The surface covered by this minibinder, on an acyl-CoA thioesterase from Pseudomonadota, has three parts: a strand whose backbone is available for pairing, a helical patch rich in aromatic side chains, and loops that present a proline and a methionine. The 65-residue binder lays its second strand along the target's strand, rests its helices on the helical patch, and reaches the methionine with a loop and both strands.

Target sequence: MKFTREITVRFEHCDAAGLMFYPRFFGLVNEMVEDWFAALGFSFRQMHLEAKKGVPTVKFDAQFGRPARMGDKLTQTLHMQEIGGASCTLKHEASVDGAPVAQFEQVIVYVDLAGMGPEPWPEPLRKAMAAYQERA

Starting binder sequence: RRRRRRLVAAPADSNLPVEVAEAAEAEPDRYFDTDPPDDWEVVITVTETGPNSLSIEFTFRPVDD

Co-folded model of the target and the binder:
């Protein structure tokens, strides 16, 4: 399945022409990932503040299409393309009224924050993430 | 702490990928969950991969000295 949210493109997201400034998508992607992990039962608060683990981005590929405008209803979707022992590849899509606005591929790694060392996904987390994997 | 940044962008018919790359270099904490621990830094490498497309790599390493 895909994790989905809708946001309204706000003044803070836009350039002087009222078009969404492309770097603002990266903040929206970060919010999606945080919300996704919270929905899995592994909130960033639990992960960072309690367990001292994190999921930093190590690679991010972007393809931009039609611009989004202030006031647009932007639909974001997230699903998992691949999962490794300590890494995961996420696919993000953003659209307005079904028209593609942007697509991203993001690689995150599960790390111990004390040394930034990769660690295997905890089994309960890996199982929860699998519900969002792309099916063949 | 000051982060070390490296921006690599090739010329393109559009300035938009370069603008995205420069913004990502300037504000990596804001746009990616890349808030490194104390005594770590992030090195950002940006590559244009086509019209309106780019690749961004984030390398975390200890701050020397």
């Amino acid at each position: 399945m895909k994790f989905t949210r809708e946001i309204t493109v706000r003044f803070e997201h836009c350039d002087a022409a009222g078009l969404m400034f492309y770097p603002r998508f990266f903040g929206l992607v970060n919010e999606m990932v945080e919300d996704w992990f919270a929905a899995l039962g592994f909130s960033f608060r639990q992960m960072h503040l309690e367990a001292k683990k994190g999921v930093p981005t190590v690679k991010f590929d972007a393809q931009f299409g039609r611009p989004a405008r202030m006031g647009d209803k932007l639909t974001q979707t997230l699903h998992m393309q691949e999962i490794g022992g300590a890494s995961c590849t996420l696919k993000h899509e953003a659209s307005v009224d079904g028209a593609p606005v942007a697509q991203f591929e993001q690689v995150i790694v599960y790390v111990d924050l004390a040394g930034m060392g990769p660690e295997p996904w905890p089994e309960p987390l890996r199982k929860a993430m699998a519900a969002y994997q792309e099916r063949a | 702490r000051r982060r070390r940044r490296r921006l690599v962008a090739a010329p393109a018919d559009s300035n938009l990928p370069v603008e995205v790359a420069e913004a990502a270099e300037a504000e990596p904490d804001r746009y990616f969950d890349t808030d490194p621990p104390d005594d770590w830094e992030v090195v950002i490498t940006v590559t244009e991969t086509g019209p309106n497309s780019l690749s961004i790599e984030f390398t975390f390493r200890p701050v020397d000295d």

All structures and binding outcomes here are computed predictions, and none has been measured. Each mutant is made from, and compared with, the best design so far, initially the starting binder.

## Mutant 1: R30D

What does R30D, a charge reversal in the binder's second helix, do?

Prediction: It comes out far behind and is dropped. Binder Arg30 lies near the target's Arg24, so aspartate might seem to turn repulsion into attraction. Yet the mutant has no reliable bound structure, and the contacts do not explain why.

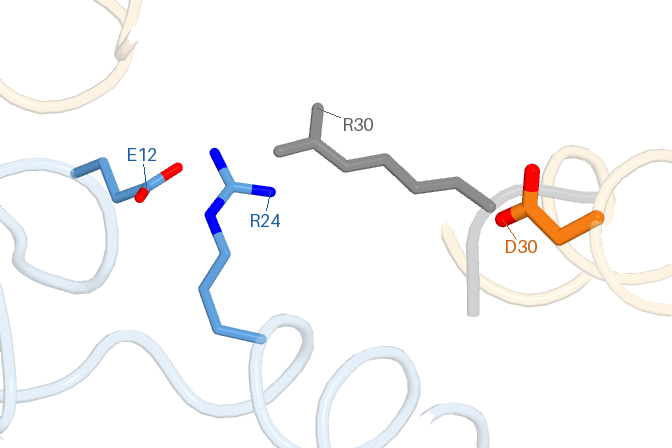
R30D near target Glu12 and Arg24, with the old side chain gray, the new one orange and target residues blue. Throughout, dashed lines are the polar contacts of just the one model drawn; the text counts only contacts that most of the models share.

## Mutant 2: L16F+V20I+S53A

How does L16F+V20I+S53A fare, enlarging two first-helix side chains and trimming one on the second strand?

Prediction: It comes out about level and is not kept. Phe16 adds target Phe64 to an existing contact with Tyr22, and Ile20 adds target Pro23 to Phe26. Ala53, however, only grazes target Gln63, where serine packs. Gains and losses may cancel.

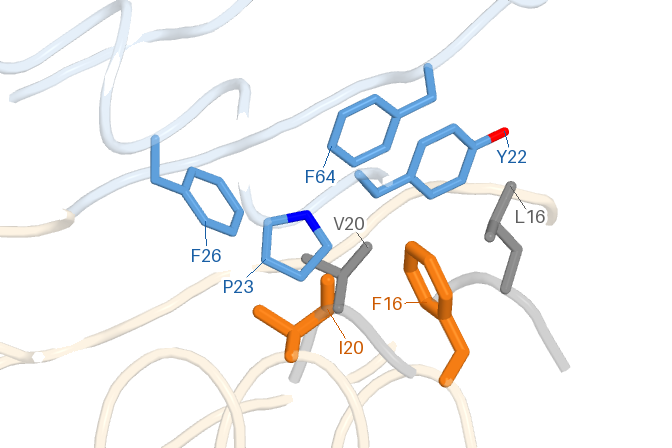
V20I and L16F with target Tyr22, Pro23, Phe26 and Phe64.

## Mutant 3: L54K

What happens when L54K puts a charge on the second strand?

Prediction: The substitution is predicted to destabilize the complex, so leucine stays. Binder Leu54 pairs its backbone with target Ala62 and rests against that residue. With lysine the binder cannot be placed confidently, perhaps because a charge suits this nonpolar spot poorly.

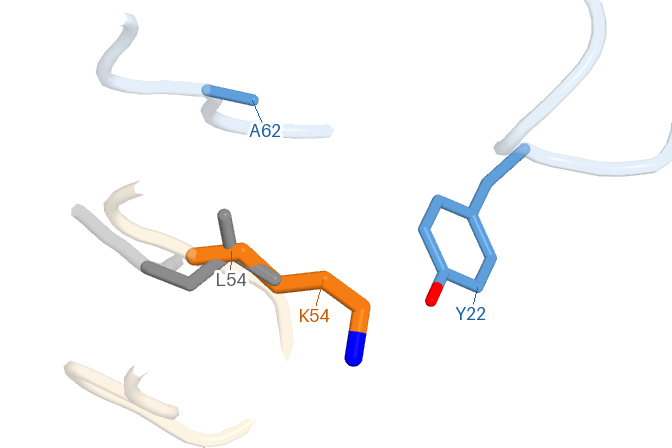
L54K with target Tyr22 and Ala62.

## Mutant 4: A23D+F32A+S55T

What follows from A23D+F32A+S55T, which alters both helices and the second strand?

Prediction: The predicted effect is strongly negative, and the mutant is discarded. Beforehand, binder Ala23 sits against target Pro23, Phe32 barely reaches the target, and Ser55 hydrogen-bonds to target Asp61. No dependable complex emerges afterward. A carboxylate against proline could be costly, but that substitution is not tested alone.

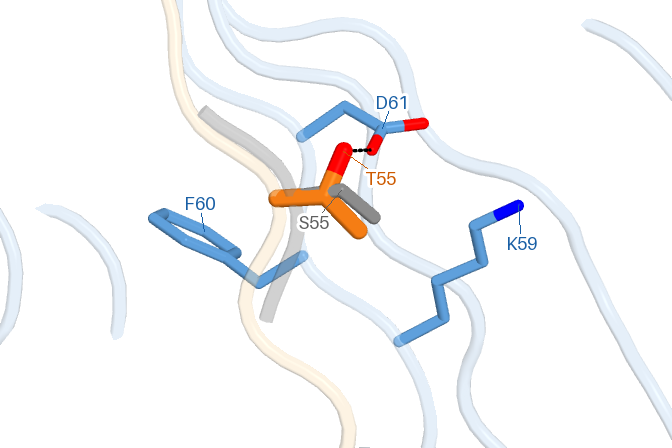
S55T with target Lys59, Phe60 and Asp61.

## Mutant 5: F58Y+F60W

How do different aromatic rings on the second strand, F58Y+F60W, compare?

Prediction: Modelled stability hardly changes, and both phenylalanines stay. Binder Tyr58 preserves the contacts with target Thr57 and Val58. Binder Trp60 still lies against target Pro56 and Met116 and adds a hydrogen bond to the Thr57 backbone, without net benefit to the mutant.

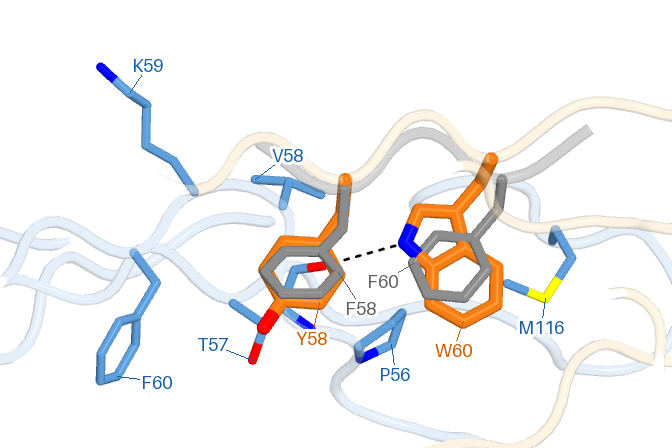
F58Y and F60W with target Pro56 through Phe60, and Met116.

## Mutant 6: F32M+F58Y+F60L

What if F32M+F58Y+F60L replaces phenylalanines in the second helix and second strand?

Prediction: This mutant falls behind and is set aside, its placement uncertain. Leucine at binder position 60 may cover target Pro56 and Met116 less well than a ring does, although the other substitutions could contribute.

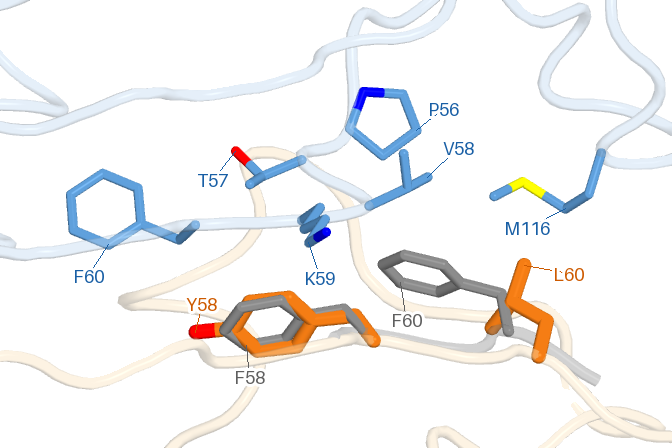
F58Y and F60L with target Pro56 through Phe60, and Met116.

## Mutant 7: L16Y+F32L+E57W

Where does L16Y+F32L+E57W, spanning both helices and the second strand, leave the design?

Prediction: It comes out behind and is not kept. Binder Leu16 normally touches target Tyr22, and binder Glu57 lies against target Lys59. Tryptophan removes a plausibly helpful opposite charge there, but without a trustworthy mutant structure the cause stays open.

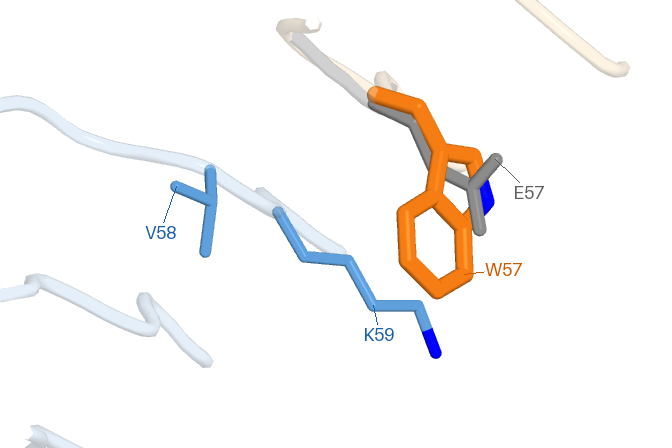
E57W with target Val58 and Lys59.

## Mutant 8: W40T+L54W

What comes of W40T+L54W, which removes a tryptophan from the first strand and adds one to the second?

Prediction: The predicted effect is negative, and neither substitution is retained. Threonine may lose binder Trp40's packing against target Gly115 and Met116, or Trp54 may crowd target Ala62. The modelled complex is too uncertain to tell.

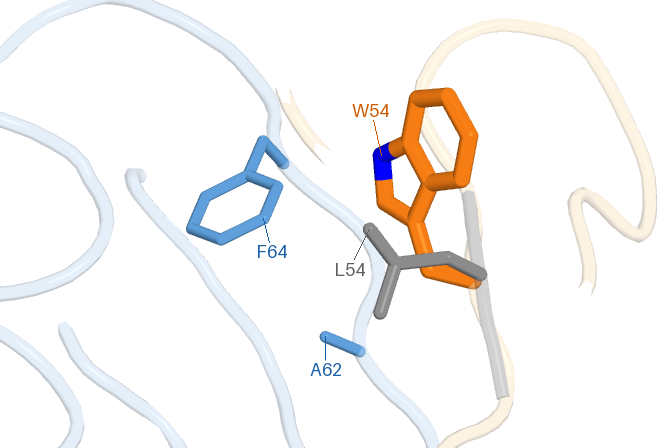
L54W with target Ala62 and Phe64.

## Mutant 9: E19K+L54K+I56L

How does E19K+L54K+I56L, in the first helix and second strand, turn out?

Prediction: It is predicted to destabilize the complex and is dropped, with no clear binding arrangement. Binder Glu19 only brushes target Phe21 and Pro23, whereas Ile56 nestles against target Phe26 and Phe60. L54K already loses alone, so it may suffice to explain this result.

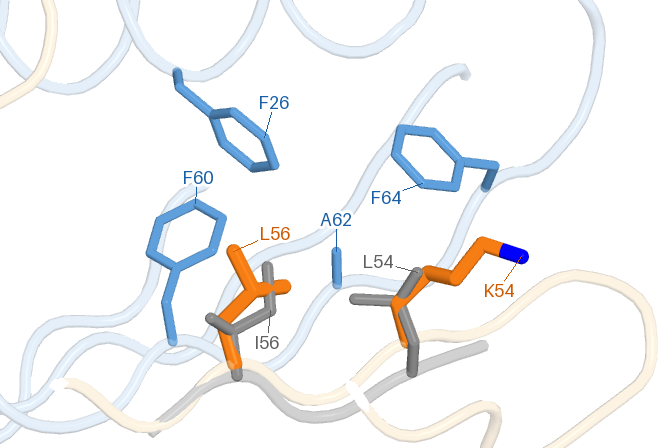
I56L and L54K with target Phe26, Phe60, Ala62 and Phe64.

## Mutant 10: Y31F+W40I+F60Y

What does Y31F+W40I+F60Y do by exchanging aromatics in the second helix and both strands?

Prediction: It comes out ahead and becomes the best design so far. Lacking the hydroxyl, binder Phe31 gives up the hydrogen bond and packing with target Arg24, keeps Pro23 and Phe26, and gains a backbone hydrogen bond to target Asn30. Ile40 retains target Met116 but not Gly115, while Tyr60 packs as phenylalanine did.

In the binder's loop, Thr34 now hydrogen-bonds to target His48 and Pro36 meets target Met116. The interface may have resettled, though no single substitution can take the credit.

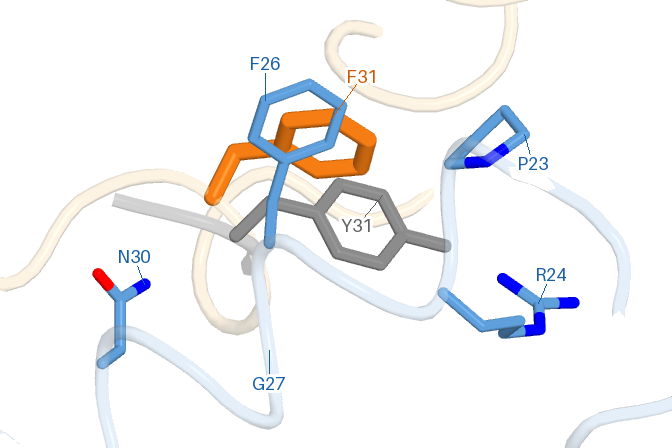
Y31F with target Pro23, Arg24, Phe26, Gly27 and Asn30.

## Mutant 11: E19P+F32Y+N52G

What is the effect of E19P+F32Y+N52G, in the two helices and the loop before the second strand?

Prediction: The mutant lands far behind and is discarded, with no credible docking. Binder Glu19 by now packs against target Phe21, and Asn52 makes backbone hydrogen bonds with target Gln63 and Phe64. Proline may disrupt the helix, and glycine may loosen the strand pairing.

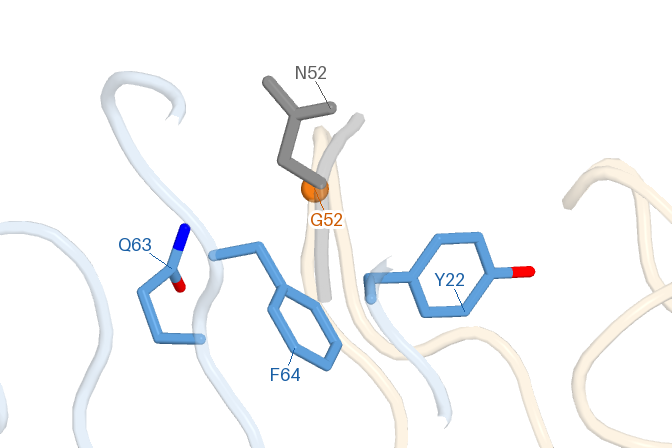
N52G with target Tyr22, Gln63 and Phe64.

## Mutant 12: L16V+V20L+I40K

How does the complex respond to L16V+V20L+I40K, in the first helix and first strand?

Prediction: The predicted effect is negative, so nothing carries forward. Leu20 adds target Tyr22 and Pro23, but the shorter Val16 loses target Phe64, and Lys40 leaves target Met116. Binder Pro36 also loses Met116, and polar links to target Glu12 and His48 disappear. Uncovering the methionine may be part of the cost.

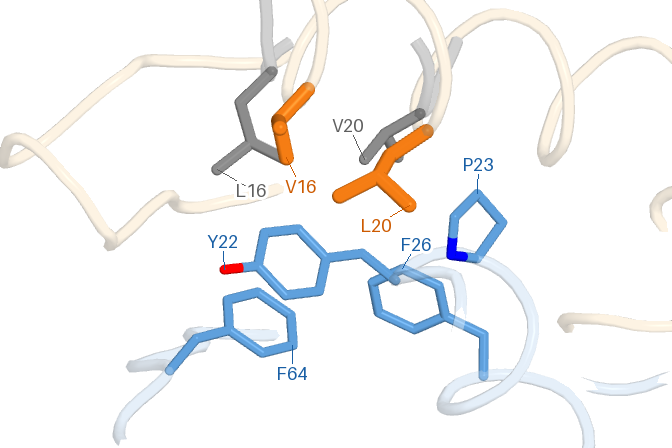
V20L and L16V with target Tyr22, Pro23, Phe26 and Phe64.

## Mutant 13: I40L+I56M

What about I40L+I56M, a hydrophobic exchange on each strand?

Prediction: The result is roughly a tie, and the isoleucines remain. Leu40 still touches target Met116, and Met56 still meets target Phe26 and Phe60. Binder Phe32 gains contact with those rings while binder Thr34 and Pro36 lose their partners, possibly an even trade.

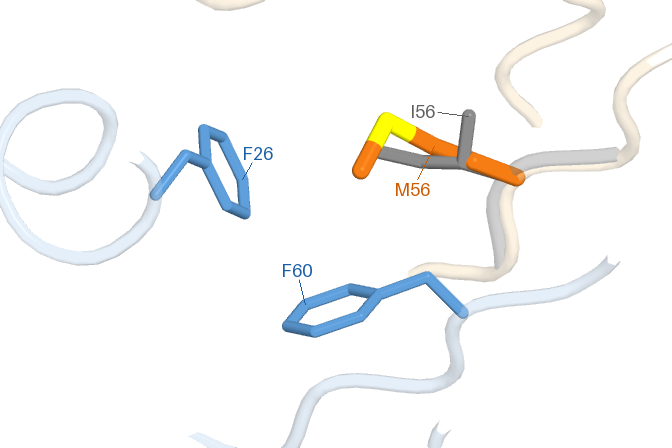
I56M with target Phe26 and Phe60.

## Mutant 14: R30E+S53F+L54A

What does R30E+S53F+L54A bring to the second helix and second strand?

Prediction: It is predicted to destabilize the complex greatly and is dropped. In the best design so far, binder Arg30 forms a salt bridge with target Glu12, which glutamate would be expected to repel. Alanine may forfeit Leu54's packing against target Ala62 and Phe64, and Phe53 adds bulk beside target Gln63. These are inferences, since the mutant has no reliable placement.

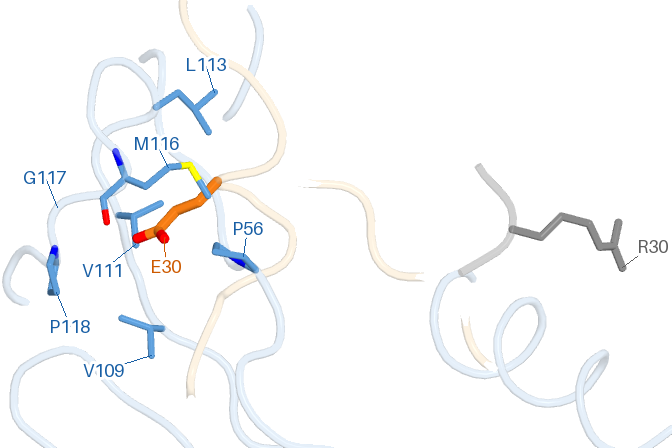
R30E, with the mutant laid onto the earlier design's pose, shown with target residues including Pro56, Leu113 and Met116.

## Mutant 15: D33P+Y60F

How does D33P+Y60F fare, putting proline after the second helix and restoring a second-strand phenylalanine?

Prediction: The predicted effect is about neutral, and the mutant is not adopted. Pro33 keeps target Phe44 and adds Asn30. Either ring at binder position 60 covers target Pro56 and Met116, suggesting that the hydroxyl matters little here.

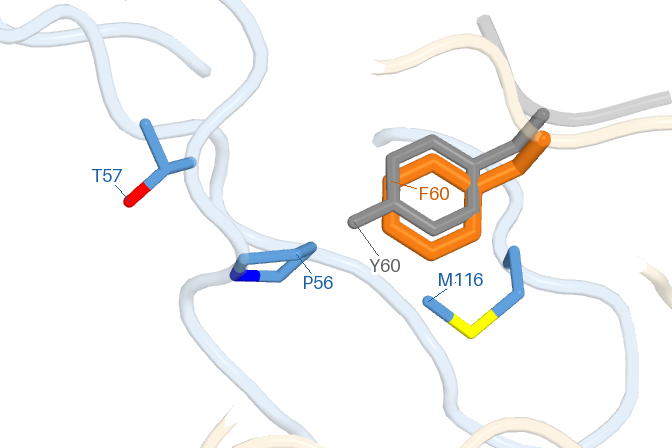
Y60F with target Pro56, Thr57 and Met116.

## Mutant 16: D29K+D33N

What happens when D29K+D33N removes negative charges from the second helix and the following loop?

Prediction: The pair is predicted to stabilize the complex and is carried forward. Lys29 makes no lasting target contact, while Asn33 touches target Asn30 as well as Phe44. Binder Phe32 gains backbone pairing with target Thr57, and binder Arg30 parts from both target Glu12 and Arg24. A neutral amide may sit more comfortably than aspartate beside the Phe44 ring, but neither substitution is isolated.

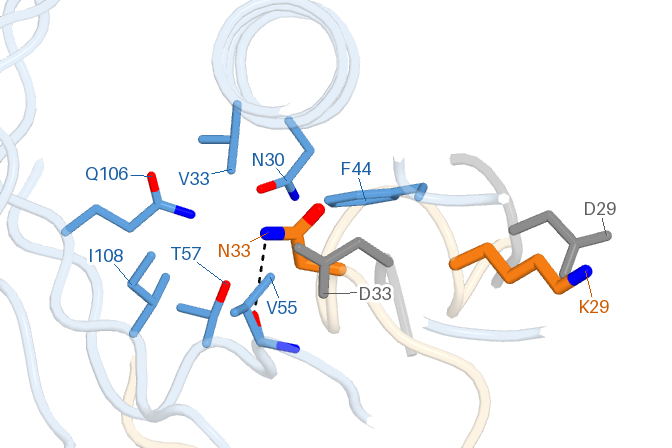
D33N and D29K with target residues including Asn30, Phe44 and Thr57.

## Mutant 17: F32A

What does F32A do alone, cutting a second-helix ring down to a methyl group?

Prediction: It comes out far ahead and becomes the best design so far. Ala32 keeps the backbone pairing with target Thr57 and adds a further hydrogen bond to it, while binder Thr34 gains target Met116. The ring has no steady packing partner on the target, so removing it may let the backbone settle closer. Mutant 4 carries the same substitution, but with different companions and an earlier background.

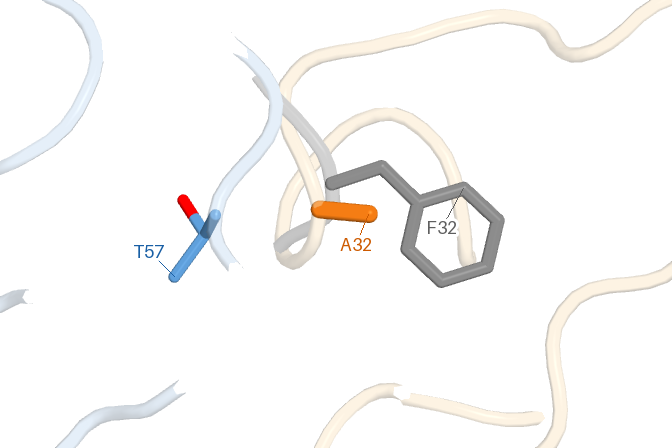
F32A with target Thr57.

## Mutant 18: T34V+S55T+E57D

How does T34V+S55T+E57D, in the loop after the second helix and on the second strand, compare?

Prediction: The predicted effect is positive, and all three are kept. Val34 touches target Pro56 and Met116 as threonine did, perhaps matching their nonpolar character better. Thr55 keeps the hydrogen bond to target Asp61 and trades one to the target's Phe60 backbone for packing against Lys59, which the shorter Asp57 now scarcely reaches. Their separate contributions are unknown.

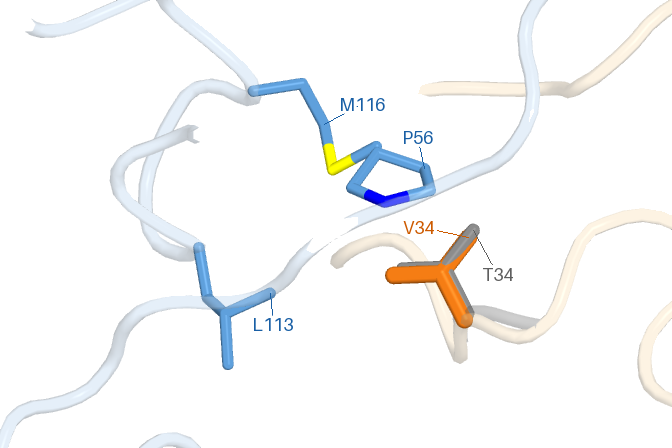
T34V with target Pro56, Leu113 and Met116.

## What the predictions favor

Mutant 18 is the best design overall, far ahead of the start in the prediction and with a confidently modelled interface. It carries D29K+Y31F+F32A+D33N+T34V+W40I+S55T+E57D+F60Y.

Final binder sequence: RRRRRRLVAAPADSNLPVEVAEAAEAEPKRFANVDPPDDIEVVITVTETGPNSLTIDFTYRPVDD

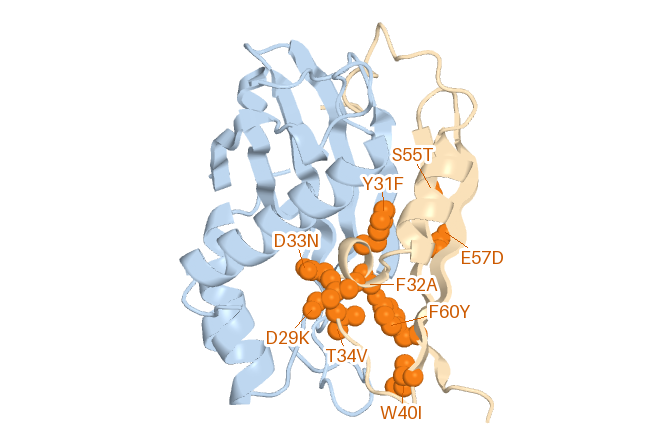
The whole final complex, with the target pale blue, the binder pale orange and side chains that differ from the start as orange spheres.

The predictions favor a binder whose positions 52, 54, 56 and 58 pair backbones with target Phe64, Ala62, Phe60 and Val58, with leucine at 54, a nonpolar chain at 56 and an aromatic ring at 58. Hydrophobic residues at binder positions 16, 20, 23 and 31 cover target Tyr22, Pro23 and Phe26. Binder Val34, Pro36, Pro37, Ile40 and an aromatic at 60 gather around target Met116. Between these patches, the predictions favor a neutral residue at binder position 33 and, most clearly, alanine at 32, where the backbone meets target Thr57.

They disfavor an acid at binder position 30 and lysine at 54. Less certainly, because the evidence comes from combined substitutions, they also argue against other replacements of Leu54, charges at 23 or 40, proline at 19 and glycine at 52.